Q: What chemical problem does this site pose for a binder?

A: The target is a YhcH/YjgK/YiaL family protein from Sphingobacteriaceae. The site's strands and loops mix nonpolar groups with charged side chains and polar backbone, so a binder must make up for the water it displaces from the polar parts. All structures and binding effects here are computed predictions, not measurements.

Q: The target sequence is: MKKIIPALIICLFVINGCKVQNESSKWFQKQPISTGLIPQVSHLTDQKEFEKQYQANKAVWDKSFEFMKNNDLEKMAPGKYPIDGENAYASITEIVDKPIEKTNWESHKKYIDLQYIISGTEKIGLAPSATATITKPYNSEKDVANYKIDDGIFDIATPKVFYLFFPSNAHRPNIMVNEEKVKKLVIKIKVAE

The starting minibinder, 63 residues long, is: MLESMTRSELQALAAEVERLNSQAFAEWEDAVSAGASDDVIDEIDDREDELWDLYMAVEKALQ

The two are predicted to dock like this:
């Protein structure tokens, strides 16, 4: 009768599978430093900002990715670890996450967040900070501002993917998926300029 | 003050500040896990930040 229905199903599979998932990952996979890195960069990454910041501060980014490649993250104890003085440092935590109502939307100005779930699962939200309602103004001592956001994009973070949050990215981390401990790496990378 | 310390004294200070920083970080983790108030978390975070800054300053002096 109608061949439109089969074509619609085929188009749906083809369109969904290829383009959206791969753009940030494709660019990053071409960078030599990506060789040997276990997690992929999140499809939610602001690719234009990532490229800009990486090119402006390549040595610091490369040291940060080498930290991830050259350490057995699953065996590292919770704590802070230097990477490149004030330009980059890491934190490893191993805690049970919070119910969503006890988590906050936040952004940073001085540092970019690289967040990676070493083991376990965590729900993470992303939204633009520019249009969000500020609930706590930027605090330069803590490098944090907080927001109320009614709608955002949420993703389930696993050891397969790392996330990058730039100053324009409000993010909502630490949302519980289950009651197991989550081991998480956060690298702070100084914003270039 | 750090400028007048010997290398041996700086190494001993680095080890002690590293120990104190690790203690503060563990206290922070415990407070977060227990659902402590924002004020309590901020106070612990302030102490940990001060210890981290001192640790990094001592490490720089040792370079």

Each trial is compared with the parent, the best design so far. Will the target be bound less tightly after F25M in the binder's first helix?

A: Yes, less tightly, by prediction. A flexible thioether replaces an aromatic ring, but neither version has a reliable pose, so contacts cannot explain the loss. The start remains the parent.

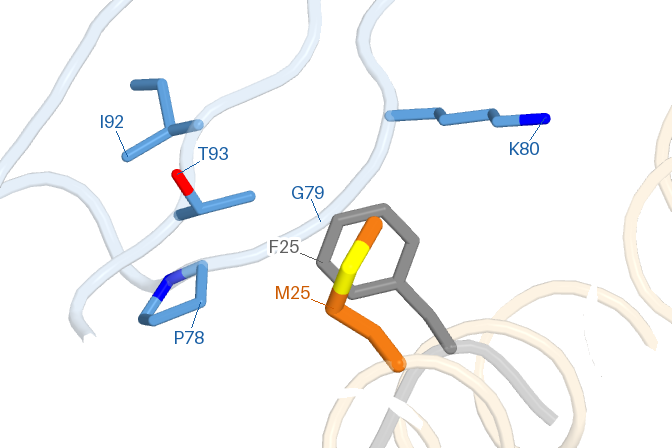
F25M, with the old side chain gray, the new one orange, and target P78, G79, K80, I92 and T93 blue. Only one of the repeated predictions is pictured each time, with dashes for its possible hydrogen bonds; a bond that most other predictions lack is treated as absent in the text.

Q: Is the D42A version a better binder than the parent?

A: No, it is predicted to be poorer. The second helix loses a carboxylate, but with both poses uncertain, no lost partner can be named. D42 stays.

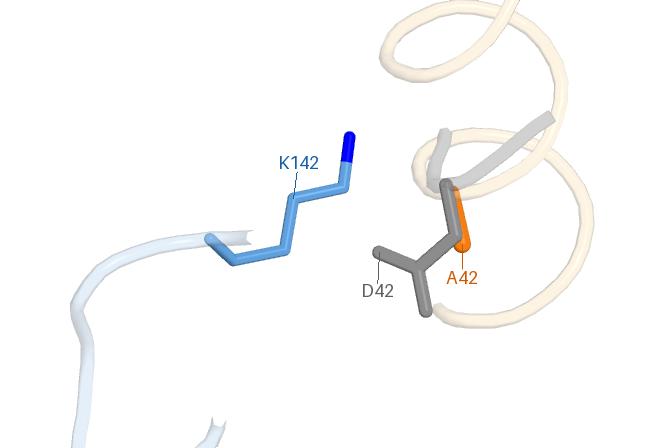
D42A, shown with target K142.

Q: Does W52V improve, impair or maintain binding?

A: It is predicted to impair binding and is dropped. A broad indole on the second helix gives way to a small branched side chain. The binder's placement is again too doubtful to supply a reason.

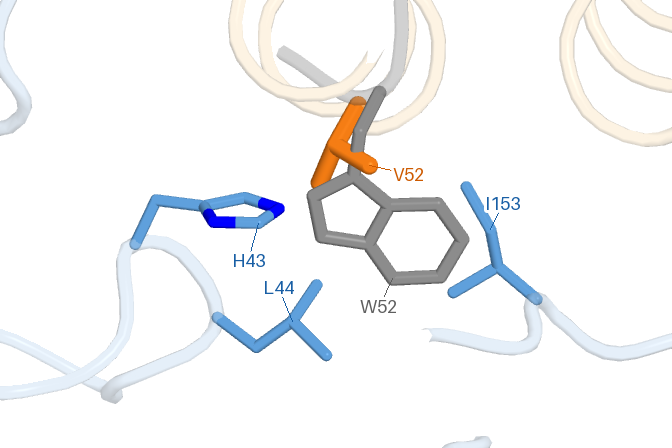
W52V, with the old binder laid onto the new pose and target H43, L44 and I153 drawn.

Q: Does D38Q make the binder stick better?

A: No, predicted binding is worse. An acid on the second helix becomes a longer, neutral amide, with no dependable contacts to interpret. The parent is still the start.

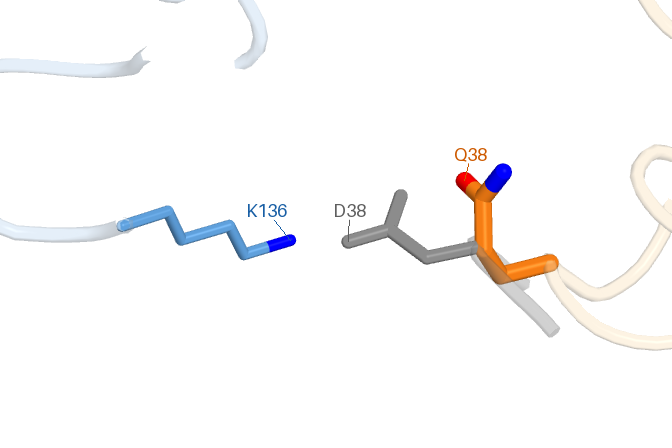
D38Q, shown with target K136.

Q: Will the target be held less tightly after M56I?

A: No, far more tightly in the prediction, and the binder now has a well-defined pose. I56, on the second helix, rests against target G85. Glycine leaves its backbone accessible, and compact isoleucine may fit there better than long, flexible methionine. This variant becomes the parent.

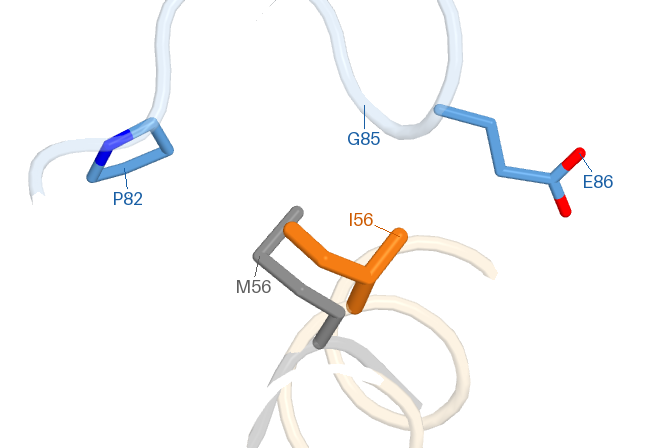
M56I, shown with target P82, G85 and E86.

Q: Is the E29A version a better binder than this parent?

A: No, they are predicted to be on par. E29, on the first helix, hydrogen-bonds to the backbone of target E94 and lies against target I95. Alanine loses the bond and only grazes I95. Perhaps the bond just repays the cost of taking water from a carboxylate. The parent keeps E29.

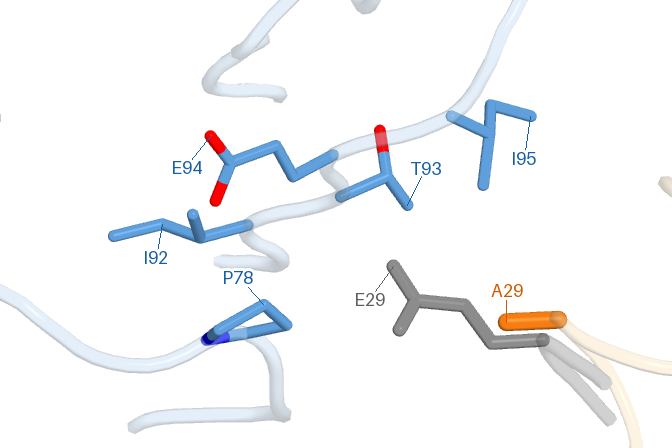
E29A, shown with target P78, E94 and I95.

Q: What is the estimate for W52A: improved, impaired or maintained binding?

A: Binding is expected to be greatly impaired. The parent's W52 spreads across target K80, Y81, P82 and Y89, whereas the alanine variant has no convincing pose. A methyl group presumably cannot cover that patch, and insufficient size would also fit the earlier valine result. W52 stays.

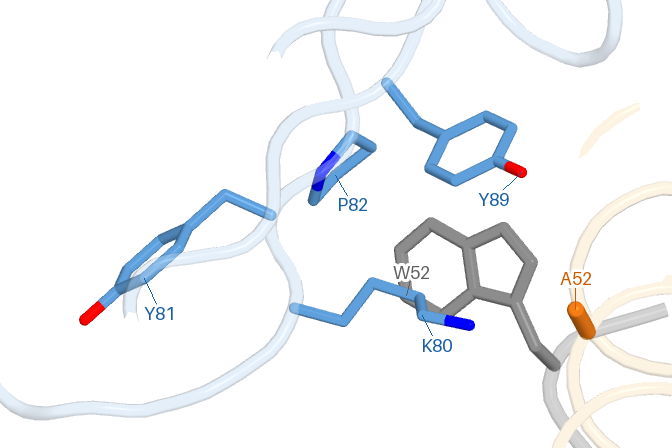
W52A laid onto the parent's pose, with target K80, Y81, P82 and Y89.

Q: Does E29Y help the binder stick?

A: No, modelled binding is far worse, so it is rejected. The pose with contacts to target E94 and I95 gives way to an uncertain one. Since alanine is tolerated, the trouble is probably tyrosine's bulk rather than loss of glutamate's hydrogen bond.

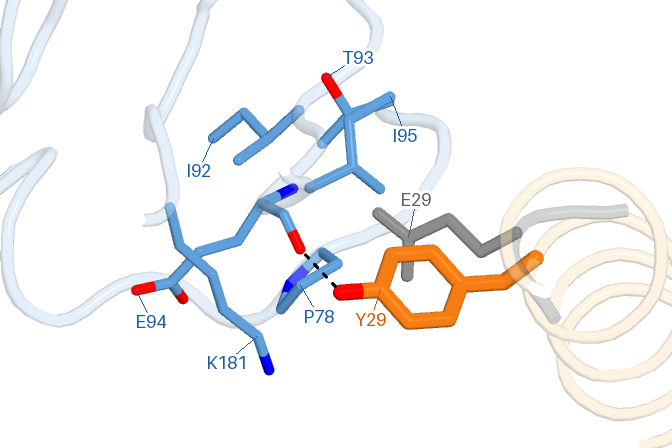
E29Y, shown with target P78, E94, I95 and K181.

Q: Will F25S loosen the hold on the target?

A: Yes, the predicted hold is much looser. F25 covers target P78, G79 and T93, while serine leaves the placement unresolved. Together with the methionine result, this suggests that the surface suits a flat, nonpolar ring. F25 is retained.

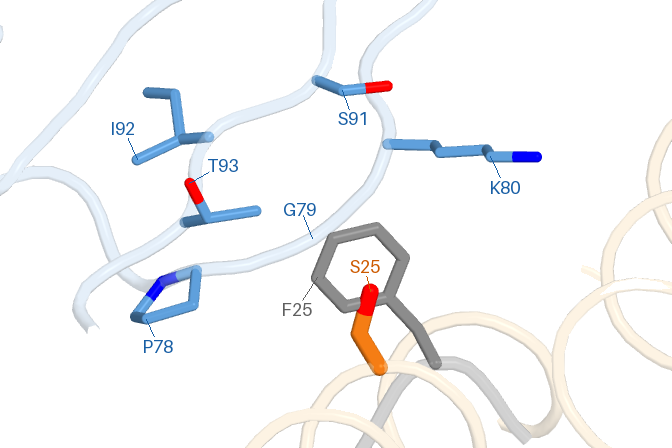
F25S, shown with target P78, G79 and T93.

Q: Is the version with both E29I and D46E a better binder?

A: No, it is computed to be far poorer, and neither mutation is kept. In the parent, E29 meets target E94 and I95, and D46 on the second helix forms a salt bridge with target K142. The variant cannot be placed reliably. Isoleucine's branching or the longer acid could be responsible, but the trial does not separate them.

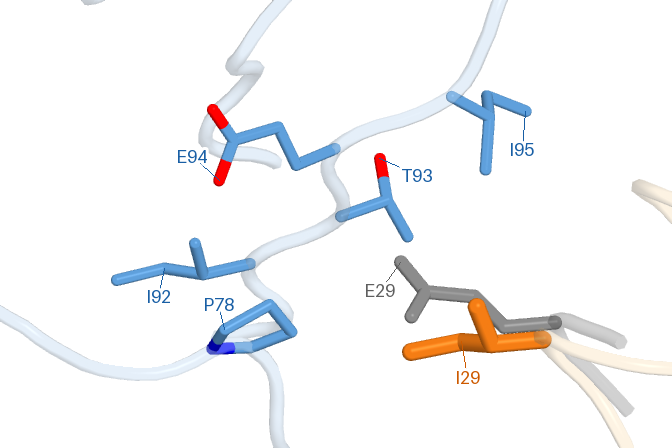
E29I, shown with target P78, E94 and I95.

Q: Do E29T and W52T together improve, impair or maintain binding?

A: They are predicted to impair it severely, so the parent stands. No trustworthy pose remains once the glutamate touching target E94 and I95 and the indole covering the patch around target Y81 are both replaced. The other W52 variants make the missing ring a plausible cause, although E29T may contribute.

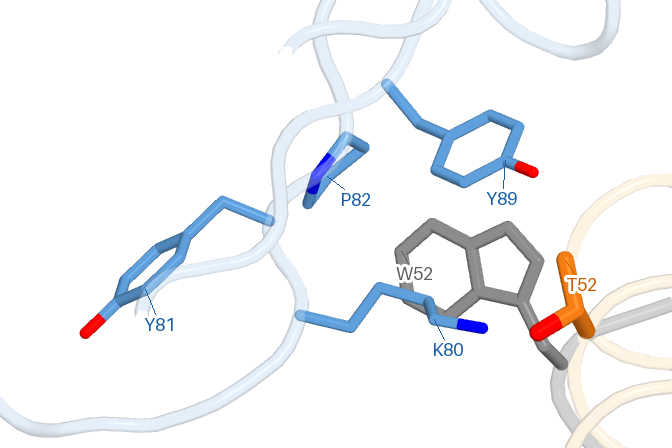
W52T, with the variant laid onto the parent's pose and target K80, Y81, P82 and Y89 drawn.

Q: Does W28Y make the binder stick better?

A: No, binding is expected to be much worse. W28, on the first helix, leans on target T93, and with tyrosine the arrangement becomes uncertain. Being aromatic is apparently not enough, and the indole's size or shape may matter. W28 stays.

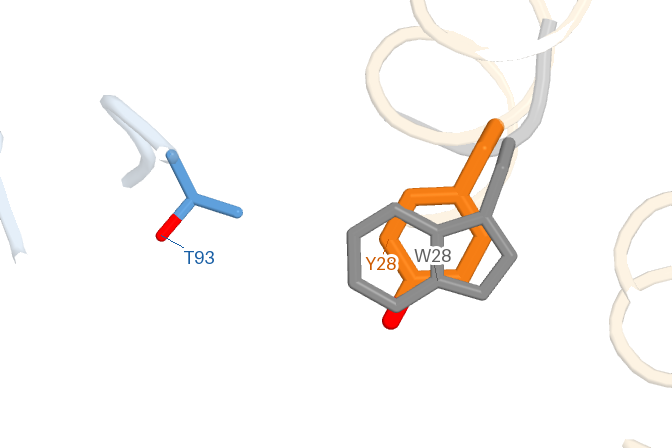
W28Y, shown with target T93.

Q: Will the target be bound less tightly after E18R?

A: No, far more tightly, according to the prediction. E18, on the first helix, has no consistent target contact, whereas arginine hydrogen-bonds to the backbone of target K80. Its long side chain can donate to a carbonyl, which a carboxylate cannot. Binder Y55 also gains contact with target P82, so closer seating may contribute. This is the new parent.

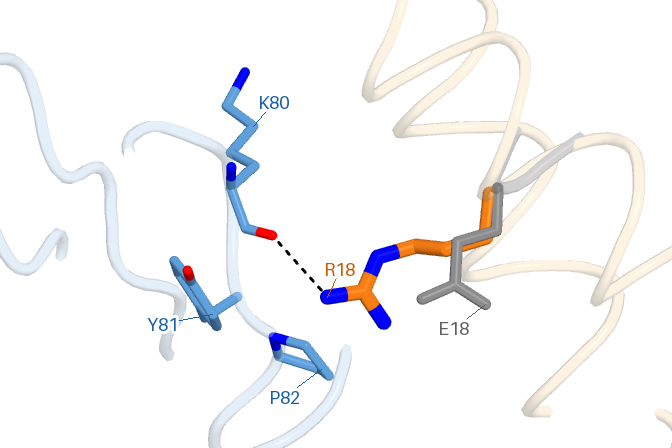
E18R, shown with target K80, Y81 and P82.

Q: Is the D49P version a better binder?

A: No, it is predicted to be far poorer and is discarded. D49, on the second helix, forms salt bridges with target K80 and K142, while the proline variant lacks a clear pose. Proline removes both the charge and a backbone hydrogen-bond donor, so lost pairing and a distorted helix are both plausible causes.

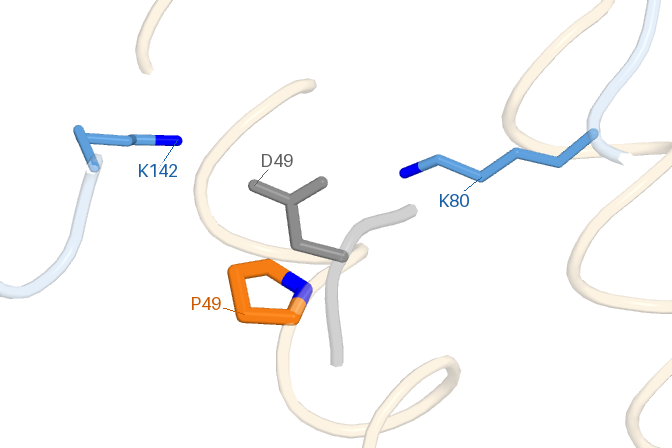
D49P laid onto the parent's pose, with target K80 and K142.

Q: Does S33M combined with D53K improve, impair or maintain binding?

A: The pair is predicted to improve binding, and both mutations are carried forward. On the first helix, S33 only brushes target I95, whereas methionine settles against target I95 and V96. On the second, D53 has no stable contact, and lysine just reaches target E141. Added nonpolar burial and a more suitable charge could each help, but neither mutation is tested alone.

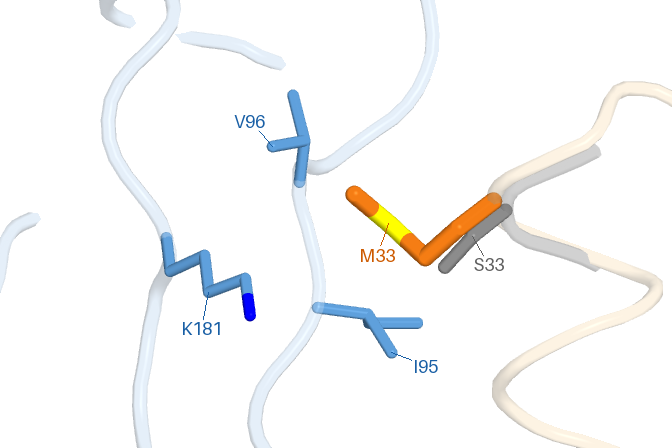
S33M, shown with target I95, V96 and K181.

Q: Which design ranks best overall?

A: The one carrying E18R, S33M, D53K and M56I, which has a confidently modelled interface and is predicted to bind far better than the start.

Its sequence is: MLESMTRSELQALAAEVRRLNSQAFAEWEDAVMAGASDDVIDEIDDREDELWKLYIAVEKALQ

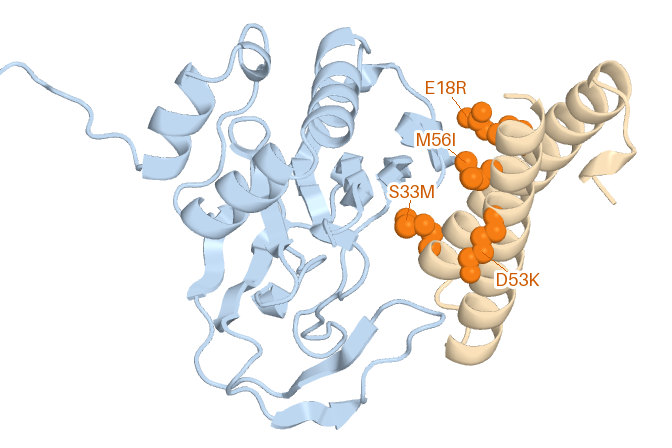
The final complex, with the target pale blue, the binder pale orange, and side chains that differ from the start as orange spheres.

Q: What does this target want from a binder?

A: The predictions favor large rings against the strands and neighboring loop: binder F25 on target P78, G79, I92 and T93, W52 on target K80, Y81, P82 and Y89, and W28, which in the final design rests on target I95. Around them they favor nonpolar contact from I56 on target G85, Y55 on target P82 and possibly M33 on target I95 and V96.

Among polar groups, they favor a long hydrogen-bond donor at binder position 18 for the backbone of target K80. Acids face the lysines, with binder D45 and D46 pairing with target K142, and E48 and D49 with target K80, although no trial isolates the worth of those charges. Binder position 29 accepts glutamate or alanine. The predictions argue against a bulky ring there, smaller side chains at 25, 28 or 52, and proline at 49 within the second helix.